Designing a nanobody against dihydroneopterin aldolase

Target, dihydroneopterin aldolase from Pseudomonadota: MVEYTILLEGLEVTIGLGIHDHERATPQRVAVSVWLTCAYDAVPADLIEAVVDYDYLRAGIRALAATRHIELQETLCEEVARLALAADPRVRSVKVRSMKLDVYPDARVGCEVERMRD

Starting nanobody binder, numbered sequentially along the chain: QVQLVESGGGMVQPGGSLRLSCAASGFTISDAIMSWVRRAPGKGPEWVSTIFGRIRYISYADSVKGRFTISRDNAKNTLYLQMNSLKPEDTALYYCTAMLIYDYSPSGELYVYWGQGTQVTVSS

Predicted complex (target, then binder):
Amino acid sequence: MVEYTILLEGLEVTIGLGIHDHERATPQRVAVSVWLTCAYDAVPADLIEAVVDYDYLRAGIRALAATRHIELQETLCEEVARLALAADPRVRSVKVRSMKLDVYPDARVGCEVERMRD
Amino acid sequence: QVQLVESGGGMVQPGGSLRLSCAASGFTISDAIMSWVRRAPGKGPEWVSTIFGRIRYISYADSVKGRFTISRDNAKNTLYLQMNSLKPEDTALYYCTAMLIYDYSPSGELYVYWGQGTQVTVSS
């Protein structure tokens, strides 16, 4: 068994603006990073279908933020973790970090969760 | 062209059940992220449930968990919402929505397609 980490780092999404209240919501830009620990029985073949599809994960995270009215970073992190574990059965664990980009000029605040399959 | 047509709404007593359908054309629902959204009288839209086309990810608003079930039939290109234990506060116009993966608006946001809605009325 071999393990690989697939990284999607710094994906910018806007939360608090889902499809429900565009004109009155204060946009909150967040950067989402995802570390997927993937396990294979052997070294993956050099085929695109042999590895986790991070393009679908990226699109899914953006759609999740756009579809739901999510105000809390904790909620975003949990749902992104569920999505990532659902994306490919080879994902054994996931770490998700969400960082607010606009809160302070000299600091960032965020949330991080780690979730395991099982 | 993308089209979503909802059906199955109607009047029902509290505690009753309805099954909504959304027939999709112009795209394959397994390539999309599908949702149900409802608008109660005098209120803005409220997200109800989402199902992803390519993976096993389903989510529900807290207000409907345990009572509503989202599903799809890829062969019929149709999305469903089974609504059980209906309450007066579930009265709304229910819309089917679709987000096609990588179909972005000119401003860079994911484009959301809407059906016309089907009315659900829960009253004595």
């Amino acid at each position: 068994m071999v393990e690989y980490t697939i990284l999607l780092e710094g994906l910018e999404v806007t939360i608090g603006l889902g499809i429900h209240d565009h004109e009155r919501a204060t946009p909150q830009r967040v950067a989402v990073s995802v570390w997927l620990t993937c396990a294979y029985d052997a070294v993956p073949a050099d085929l695109i279908e042999a590895v986790v599809d991070y393009d679908y994960l990226r699109a899914g995270i953006r759609a999740l933020a756009a579809t739901r009215h999510i105000e809390l970073q904790e909620t975003l992190c949990e749902e992104v973790a569920r999505l990532a574990l659902a994306a490919d059965p080879r994902v054994r664990s996931v770490k998700v970090r969400s960082m607010k980009l606009d809160v302070y000029p000299d600091a960032r605040v965020g949330c991080e969760v780690e979730r395991m399959r099982d | 062209q993308v089209q979503l047509v909802e059906s199955g709404g109607g009047m029902v007593q509290p505690g009753g059940s309805l099954r909504l359908s959304c027939a999709a054309s112009g795209f394959t629902i397994s390539d999309a992220i599908m949702s149900w959204v409802r608008r109660a009288p005098g209120k803005g839209p409220e997200w109800v449930s989402t199902i992803f086309g390519r993976i096993r990810y389903i989510s529900y608003a807290d207000s409907v968990k345990g009572r509503f079930t989202i599903s799809r039939d890829n062969a019929k290109n149709t999305l469903y919402l089974q609504m059980n234990s209906l309450k007066p506060e579930d009265t709304a116009l229910y819309y089917c929505t679709a987000m096609l993966i990588y179909d972005y608006s000119p401003s860079g946001e994911l484009y959301v397609y809407w059906g016309q809605g089907t009315q659900v009325t829960v009253s004595s």

All structures and binding effects here are model predictions, and experiments might show something different.

1. What happens when Arg54Met, Tyr57Ile and Tyr102Met are made together? In the binder's CDR2 loop, Arg54 forms a salt bridge with target Asp53 and contacts Tyr56, while Tyr57 lies against target Leu64, Arg82 and Leu83 and hydrogen-bonds to Glu79. CDR3 Tyr102 meets target Asp55 and the Tyr56 backbone. Prediction: The variant scores far below the parent sequence, here the starting design. It cannot be placed reliably on the target. Losing a charge and two rings may explain this, but no single edit can be blamed.

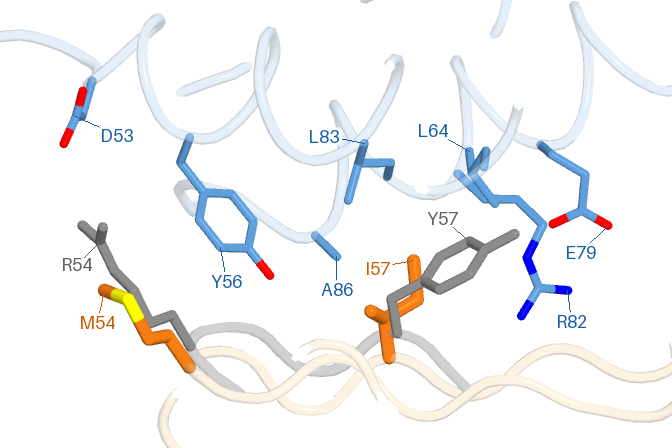
Tyr57Ile and Arg54Met (old side chains gray, new orange) with target residues in blue, including Asp53, Tyr56, Arg82 and Leu83. Only one of the repeated predictions is pictured each time, with dashes for its possible hydrogen bonds; the text follows the consensus of the predictions, so the two can differ.

2. What does Tyr111Pro do at a CDR3 position with no lasting target contact? Prediction: It scores about level with the parent sequence and is not kept. Proline makes no lasting contact either. Binder Tyr102 gains a hydrogen bond to target Asp53, and binder Leu110 trades target Ala63 for Ala59, suggesting a small loop adjustment.

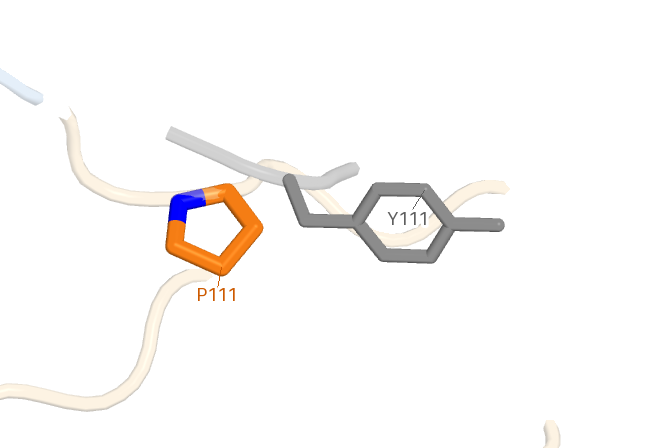
Tyr111Pro, with no target residue close enough to be drawn.

3. How do Tyr57Gln, Ile58Ser and Leu110Tyr fare together? Binder Tyr57 covers the patch around target Leu83, CDR2 Ile58 makes a backbone hydrogen bond to target Arg82, and CDR3 Leu110 rests on target Arg62 and Ala63. Prediction: The variant comes out far behind, with no dependable binding arrangement. Polar glutamine may cover the target's leucines poorly, though the other edits could also contribute.

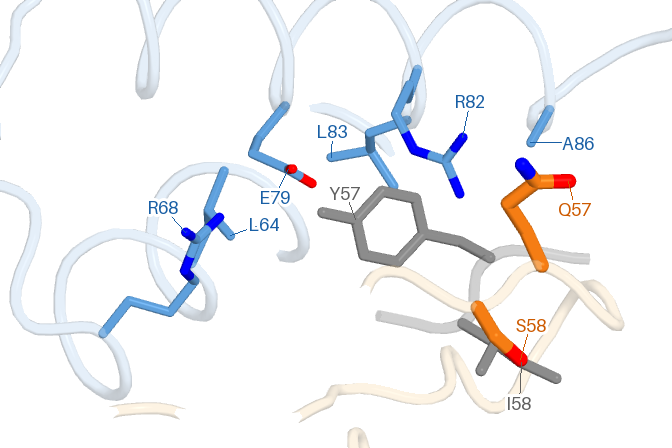
Tyr57Gln and Ile58Ser near target Leu64, Glu79, Arg82 and Leu83.

4. What follows from Tyr102Phe, which removes the hydroxyl from a CDR3 residue that touches target Asp55 and hydrogen-bonds to the Tyr56 backbone? Prediction: The result is essentially unchanged, and the parent sequence stays. Phe102 holds no steady contact, so those interactions appear dispensable in this setting.

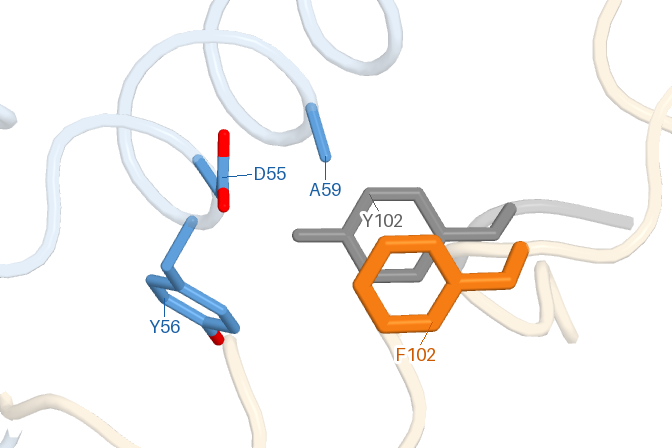
Tyr102Phe with target Asp55, Tyr56 and Ala59.

5. What does Arg54Ile do alone? This CDR2 arginine pairs with target Asp53, and both leans on target Tyr56 and makes a backbone hydrogen bond to it. Prediction: The variant scores below the parent sequence, and its placement is uncertain. A likely reason is that short, branched isoleucine offers neither arginine's reach nor a charge to complement the aspartate.

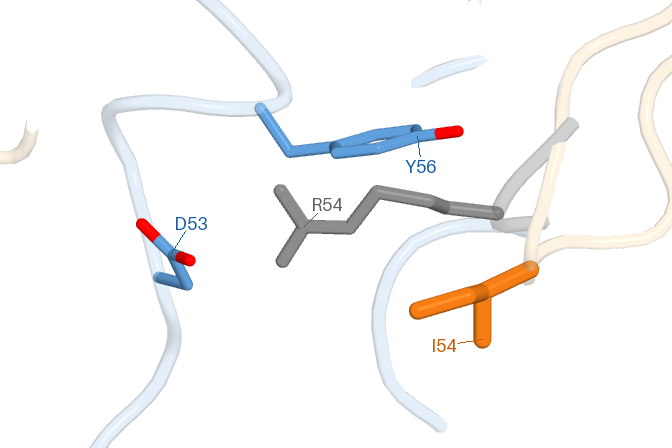
Arg54Ile with target Asp53 and Tyr56.

6. How does Leu110Pro fare, where the CDR3 leucine sits against target Arg62 and Ala63? Prediction: It roughly ties with the parent sequence and is not adopted. Proline retains only the Arg62 contact, which suggests that leucine's full length is unnecessary here.

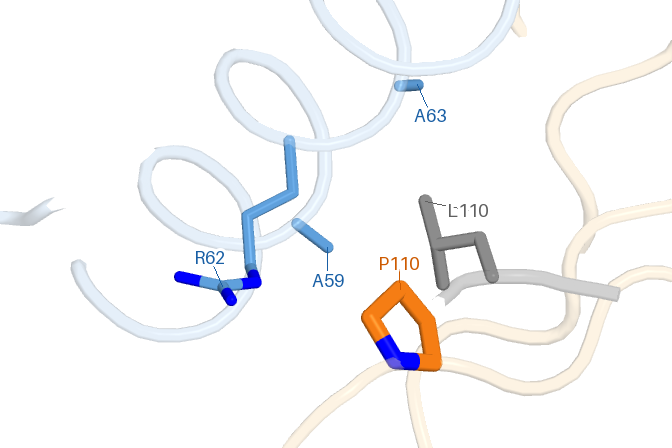
Leu110Pro with target Ala59, Arg62 and Ala63.

7. What is the effect of Tyr104His, at a CDR3 residue that grazes target Arg58 and Arg62? Prediction: The variant comes out about even, leaving the parent sequence in place. Histidine has no persistent contact, while binder Val112 gains target Ile19 and binder Leu110 loses target Ala63. The tyrosine probably contributes little in this design.

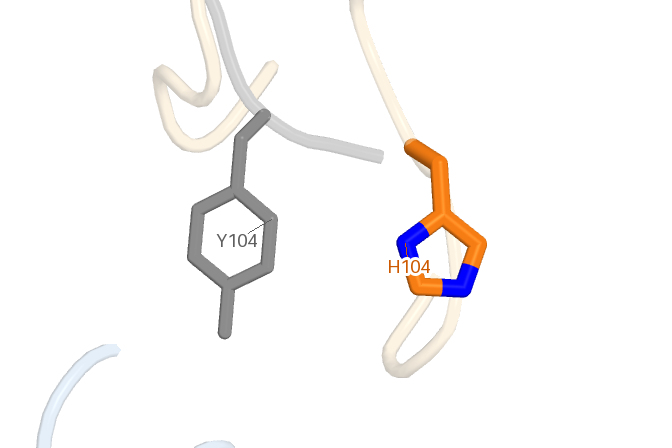
Tyr104His, with the old binder laid onto the new pose and no target residue near enough to be drawn.

8. What do Ser30Asn, Ile33Val and Tyr57Phe do together? In CDR1, Ser30 has no steady contact and Ile33 touches target Ala63. CDR2 Tyr57 hydrogen-bonds to target Glu79 and lies on Leu64, Arg82 and Leu83. Prediction: The variant comes out ahead and becomes the parent sequence, with all three edits carried forward. Binder Asn30 remains unengaged, Val33 keeps target Ala63, and Phe57 rests on target Arg82 and Leu83. Binder Ser59 now hydrogen-bonds to target Glu79. The ring may supply nonpolar packing while serine takes over the polar role, but the credit cannot be divided among the edits.

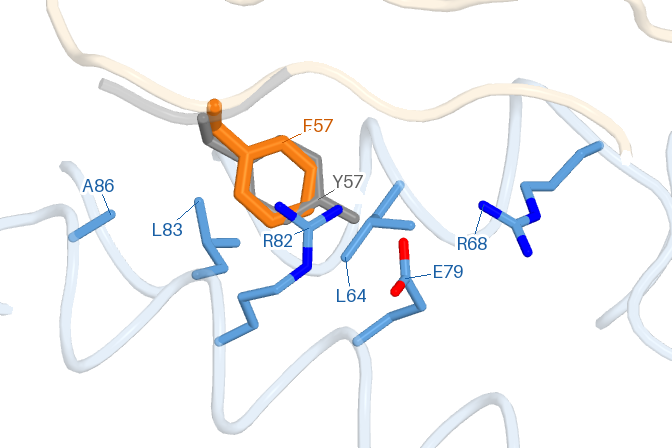
Tyr57Phe near target Leu64, Glu79, Arg82 and Leu83.

9. How do Phe52Tyr, Phe57Val and Tyr104His fare? CDR2 Phe52 lies over target Gly60 and Leu83, and Phe57 over target Arg82 and Leu83. Binder Tyr104 now hydrogen-bonds to target Arg58 and touches Ala59. Prediction: The combination scores below the parent sequence. Tyr52 keeps its contacts and adds a backbone hydrogen bond to target Tyr56, but Val57 only brushes target Arg82 and Ala86, and His104 scarcely reaches target Asp55. Valine may be too small to replace the ring, although its effect is not isolated.

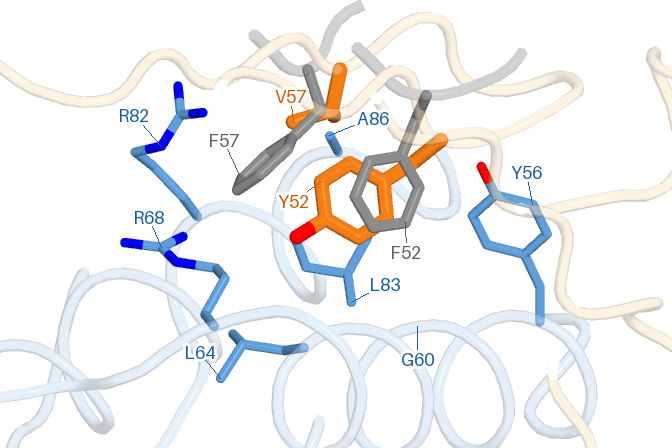
Phe52Tyr and Phe57Val near target Tyr56, Gly60, Arg82 and Leu83.

10. What does Phe57Arg do alone, where the binder's ring meets target Arg82 and Leu83? Prediction: It falls far behind the parent sequence, and no reliable pose emerges. A positive charge beside target Arg82 is probably repelled, and flexible arginine is likely a poorer cover for the leucine than a nonpolar ring.

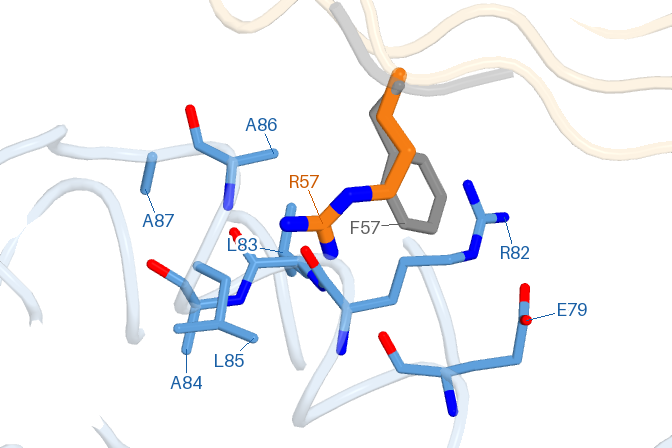
Phe57Arg, laid onto the earlier design's pose, near target Glu79, Arg82, Leu83 and Ala86.

11. What follows from Ile101Pro, at a CDR3 residue resting against target Tyr56? Prediction: The variant scores below the parent sequence. Proline touches target Ala59 instead. The cost may come from losing nonpolar contact with the tyrosine ring, or from proline's restriction of the backbone.

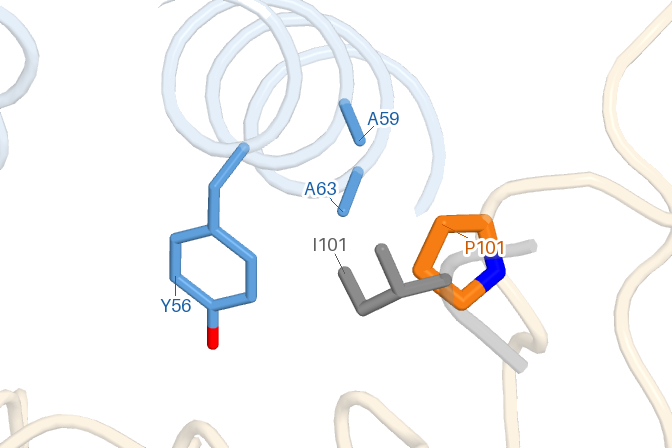
Ile101Pro with target Tyr56, Ala59 and Ala63.

12. How does Tyr102Phe fare in the current parent sequence, where this CDR3 tyrosine only skims target Asp53 and Tyr56? Prediction: It comes out far behind, without a trustworthy placement. The same edit is neutral in variant 4, so the hydroxyl's value seems to depend on the surrounding sequence. Such faint contacts do not explain so large a drop.

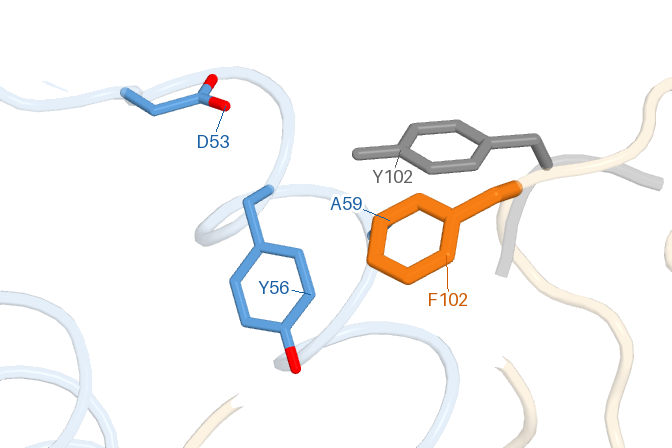
Tyr102Phe, laid onto the earlier design's pose, with target Asp53, Tyr56 and Ala59.

13. What happens with Arg54Gly, Ser59Phe and Leu110Ile? Binder Arg54 now only leans on target Tyr56, CDR2 Ser59 hydrogen-bonds to target Glu79 and Arg82, and binder Leu110 touches target Arg62 and Ala63. Prediction: The variant scores far below the parent sequence, and its contacts cannot be assigned with confidence. Glycine removes a packing side chain, and bulky phenylalanine cannot make serine's hydrogen bonds. Either could matter, as could the third edit.

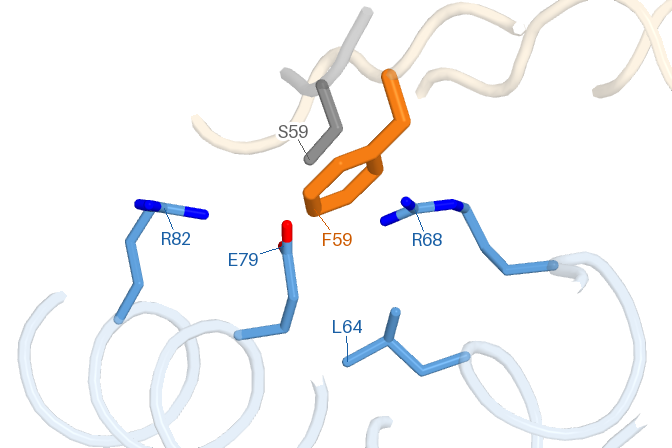
Ser59Phe with target Leu64, Arg68, Glu79 and Arg82.

14. What does Thr50Asn do, at a CDR2 residue in slight contact with target Thr67? Prediction: The outcome is about level, and the edit is not carried forward. Asparagine brushes target Thr67 and Arg68, while binder Met99 loses target Thr67. This position seems peripheral enough to accept either small polar residue.

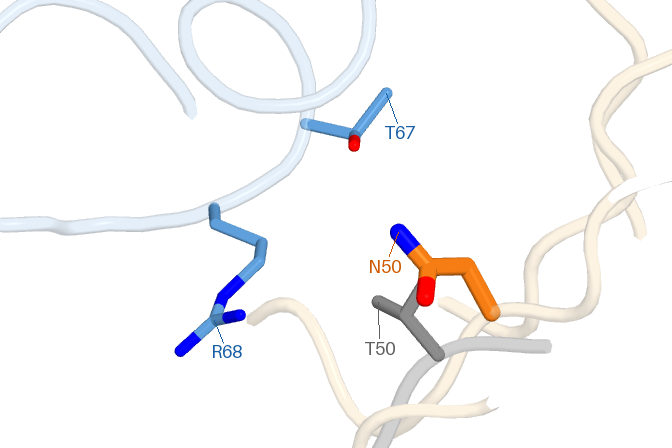
Thr50Asn with target Thr67 and Arg68.

15. How do Phe52Leu, Ile58Tyr and Ile101Thr fare? Binder Phe52 covers target Gly60 and Leu83, Ile58 makes a backbone hydrogen bond to target Arg82, and Ile101 touches target Tyr56. Prediction: Together they come out far behind. Leu52 exchanges target Gly60 for Tyr56, Tyr58 keeps the backbone bond, and Thr101 meets target Tyr56 and Ala59. Binder Arg54 even regains its salt bridge and backbone hydrogen bond, so the contacts do not readily explain the loss. Possibly a flat ring fits over the target's glycine better than leucine does.

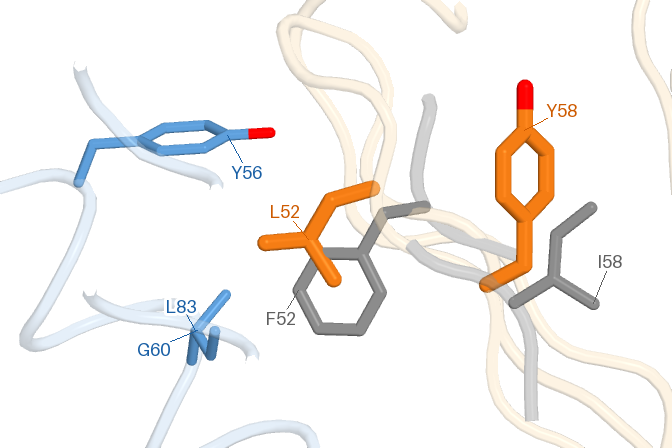
Phe52Leu and Ile58Tyr with target Tyr56, Gly60 and Leu83.

16. What is the effect of Phe52Arg, Ile55Leu and Ser59Asp, all in CDR2? Phe52 sits on target Gly60 and Leu83, Ile55 on target Tyr56, Ala86 and Ala87, and Ser59 bonds to target Glu79 and Arg82. Prediction: The variant scores far below the parent sequence and finds no convincing pose. Arginine may bring charge into a nonpolar patch, and aspartate may repel target Glu79, though neither is tested alone.

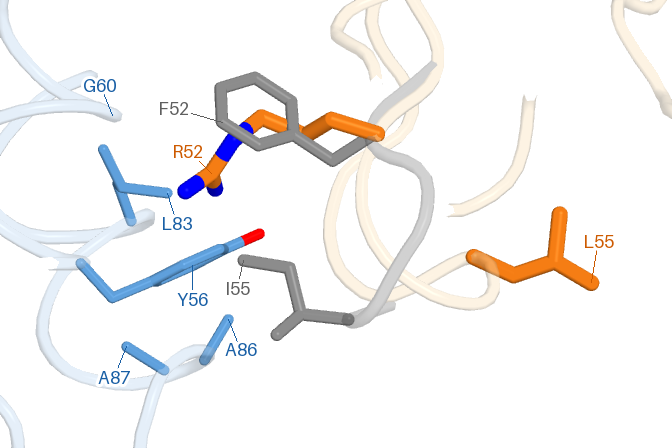
Phe52Arg and Ile55Leu, laid onto the earlier design's pose, near target Tyr56, Gly60, Leu83 and Ala87.

17. What does Met99Ile do, where the CDR3 methionine lies against target Ala63 and Thr67? Prediction: The variant scores above the parent sequence and replaces it. Ile99 touches only target Ala63, and binder Arg54 recovers its salt bridge with target Asp53. The shorter, stiffer side chain may seat the binder better on this helix. The salt bridge is unlikely to suffice alone, since it also returns in variant 15.

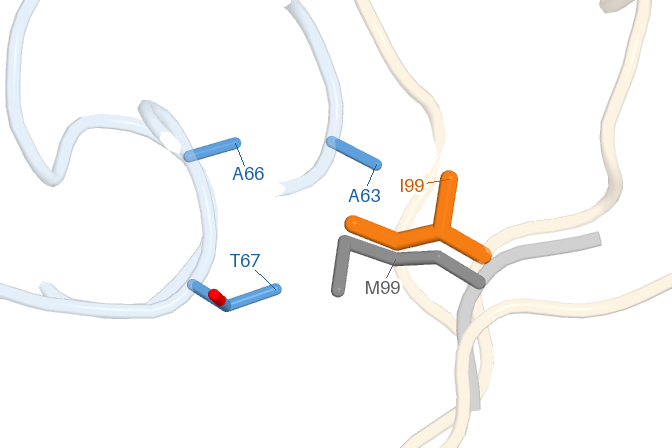
Met99Ile with target Ala63, Ala66 and Thr67.

18. How do Val33Ile, Ile55Gly and Phe57Tyr fare? Binder Val33 touches target Ala63, Ile55 fits against target Tyr56, Ala86 and Ala87, and Phe57 covers target Leu64, Arg82 and Leu83. Prediction: The variant comes out far behind. Ile33 keeps target Ala63, and Tyr57 bonds to target Glu79 but loses Leu64. Gly55 has no stable contact, binder Arg56 now engages target Ala86 and Ala87, and binder Arg54 loses its salt bridge. Because the other two edits restore starting residues, the missing Ile55 side chain is a plausible cause, though unproven.

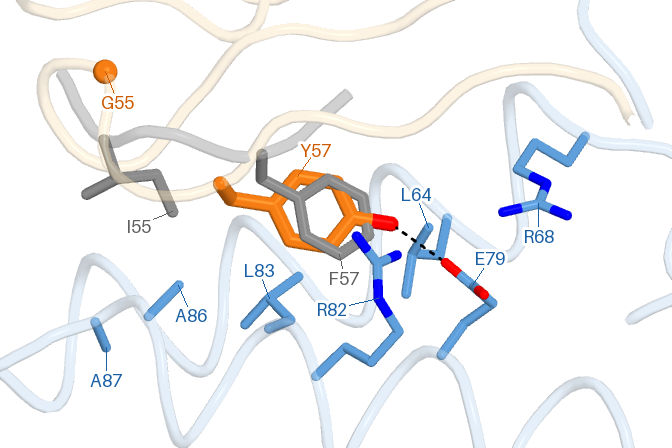
Phe57Tyr and Ile55Gly near target Leu64, Glu79, Arg82, Leu83, Ala86 and Ala87.

The best design overall is variant 17, which carries Ser30Asn, Ile33Val, Tyr57Phe and Met99Ile. It comes out far ahead of the starting design in the prediction, with a confidently modelled interface.

Final sequence: QVQLVESGGGMVQPGGSLRLSCAASGFTINDAVMSWVRRAPGKGPEWVSTIFGRIRFISYADSVKGRFTISRDNAKNTLYLQMNSLKPEDTALYYCTAILIYDYSPSGELYVYWGQGTQVTVSS

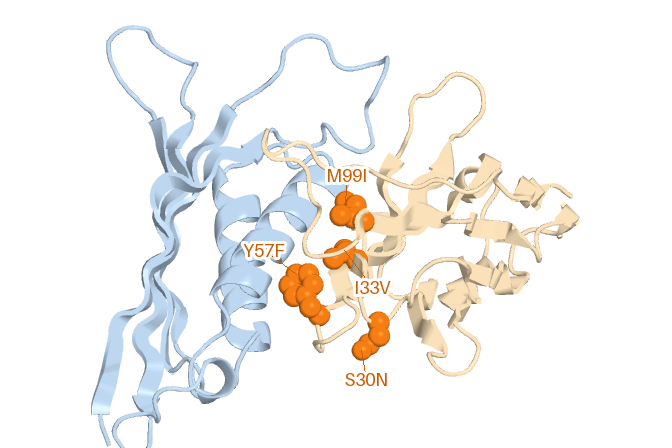
The whole final complex, with the target pale blue, the binder pale orange and side chains that differ from the start as orange spheres.

Against this target, the predictions favor a binder whose CDR2 lays nonpolar side chains across the helices. That means an aromatic ring at 57, phenylalanine in the best design, over target Leu64, Arg82 and Leu83. It also means keeping Phe52 over target Gly60 and Leu83, and Ile55 against target Tyr56, Ala86 and Ala87, although the evidence for those two comes from combined edits. The favored polar partners are binder Arg54 beside target Asp53, a small hydrogen-bonding Ser59 at target Glu79 and Arg82, and a backbone bond from binder position 58 to target Arg82.

In CDR1 and CDR3, the predictions favor compact branched residues, Val33 and Ile99, at target Ala63, along with Ile101 on target Tyr56 and Tyr102 within hydrogen-bonding reach of target Asp53. Binder positions 50, 104, 110 and 111 each tolerate the edit tried there alone, without gain. The predictions argue against arginine at 57, isoleucine at 54, proline at 101, and combinations that shrink or add charge to the nonpolar residues of CDR2. They also caution against removing the hydroxyl of binder Tyr102, an edit that is neutral in one parent sequence and costly in another.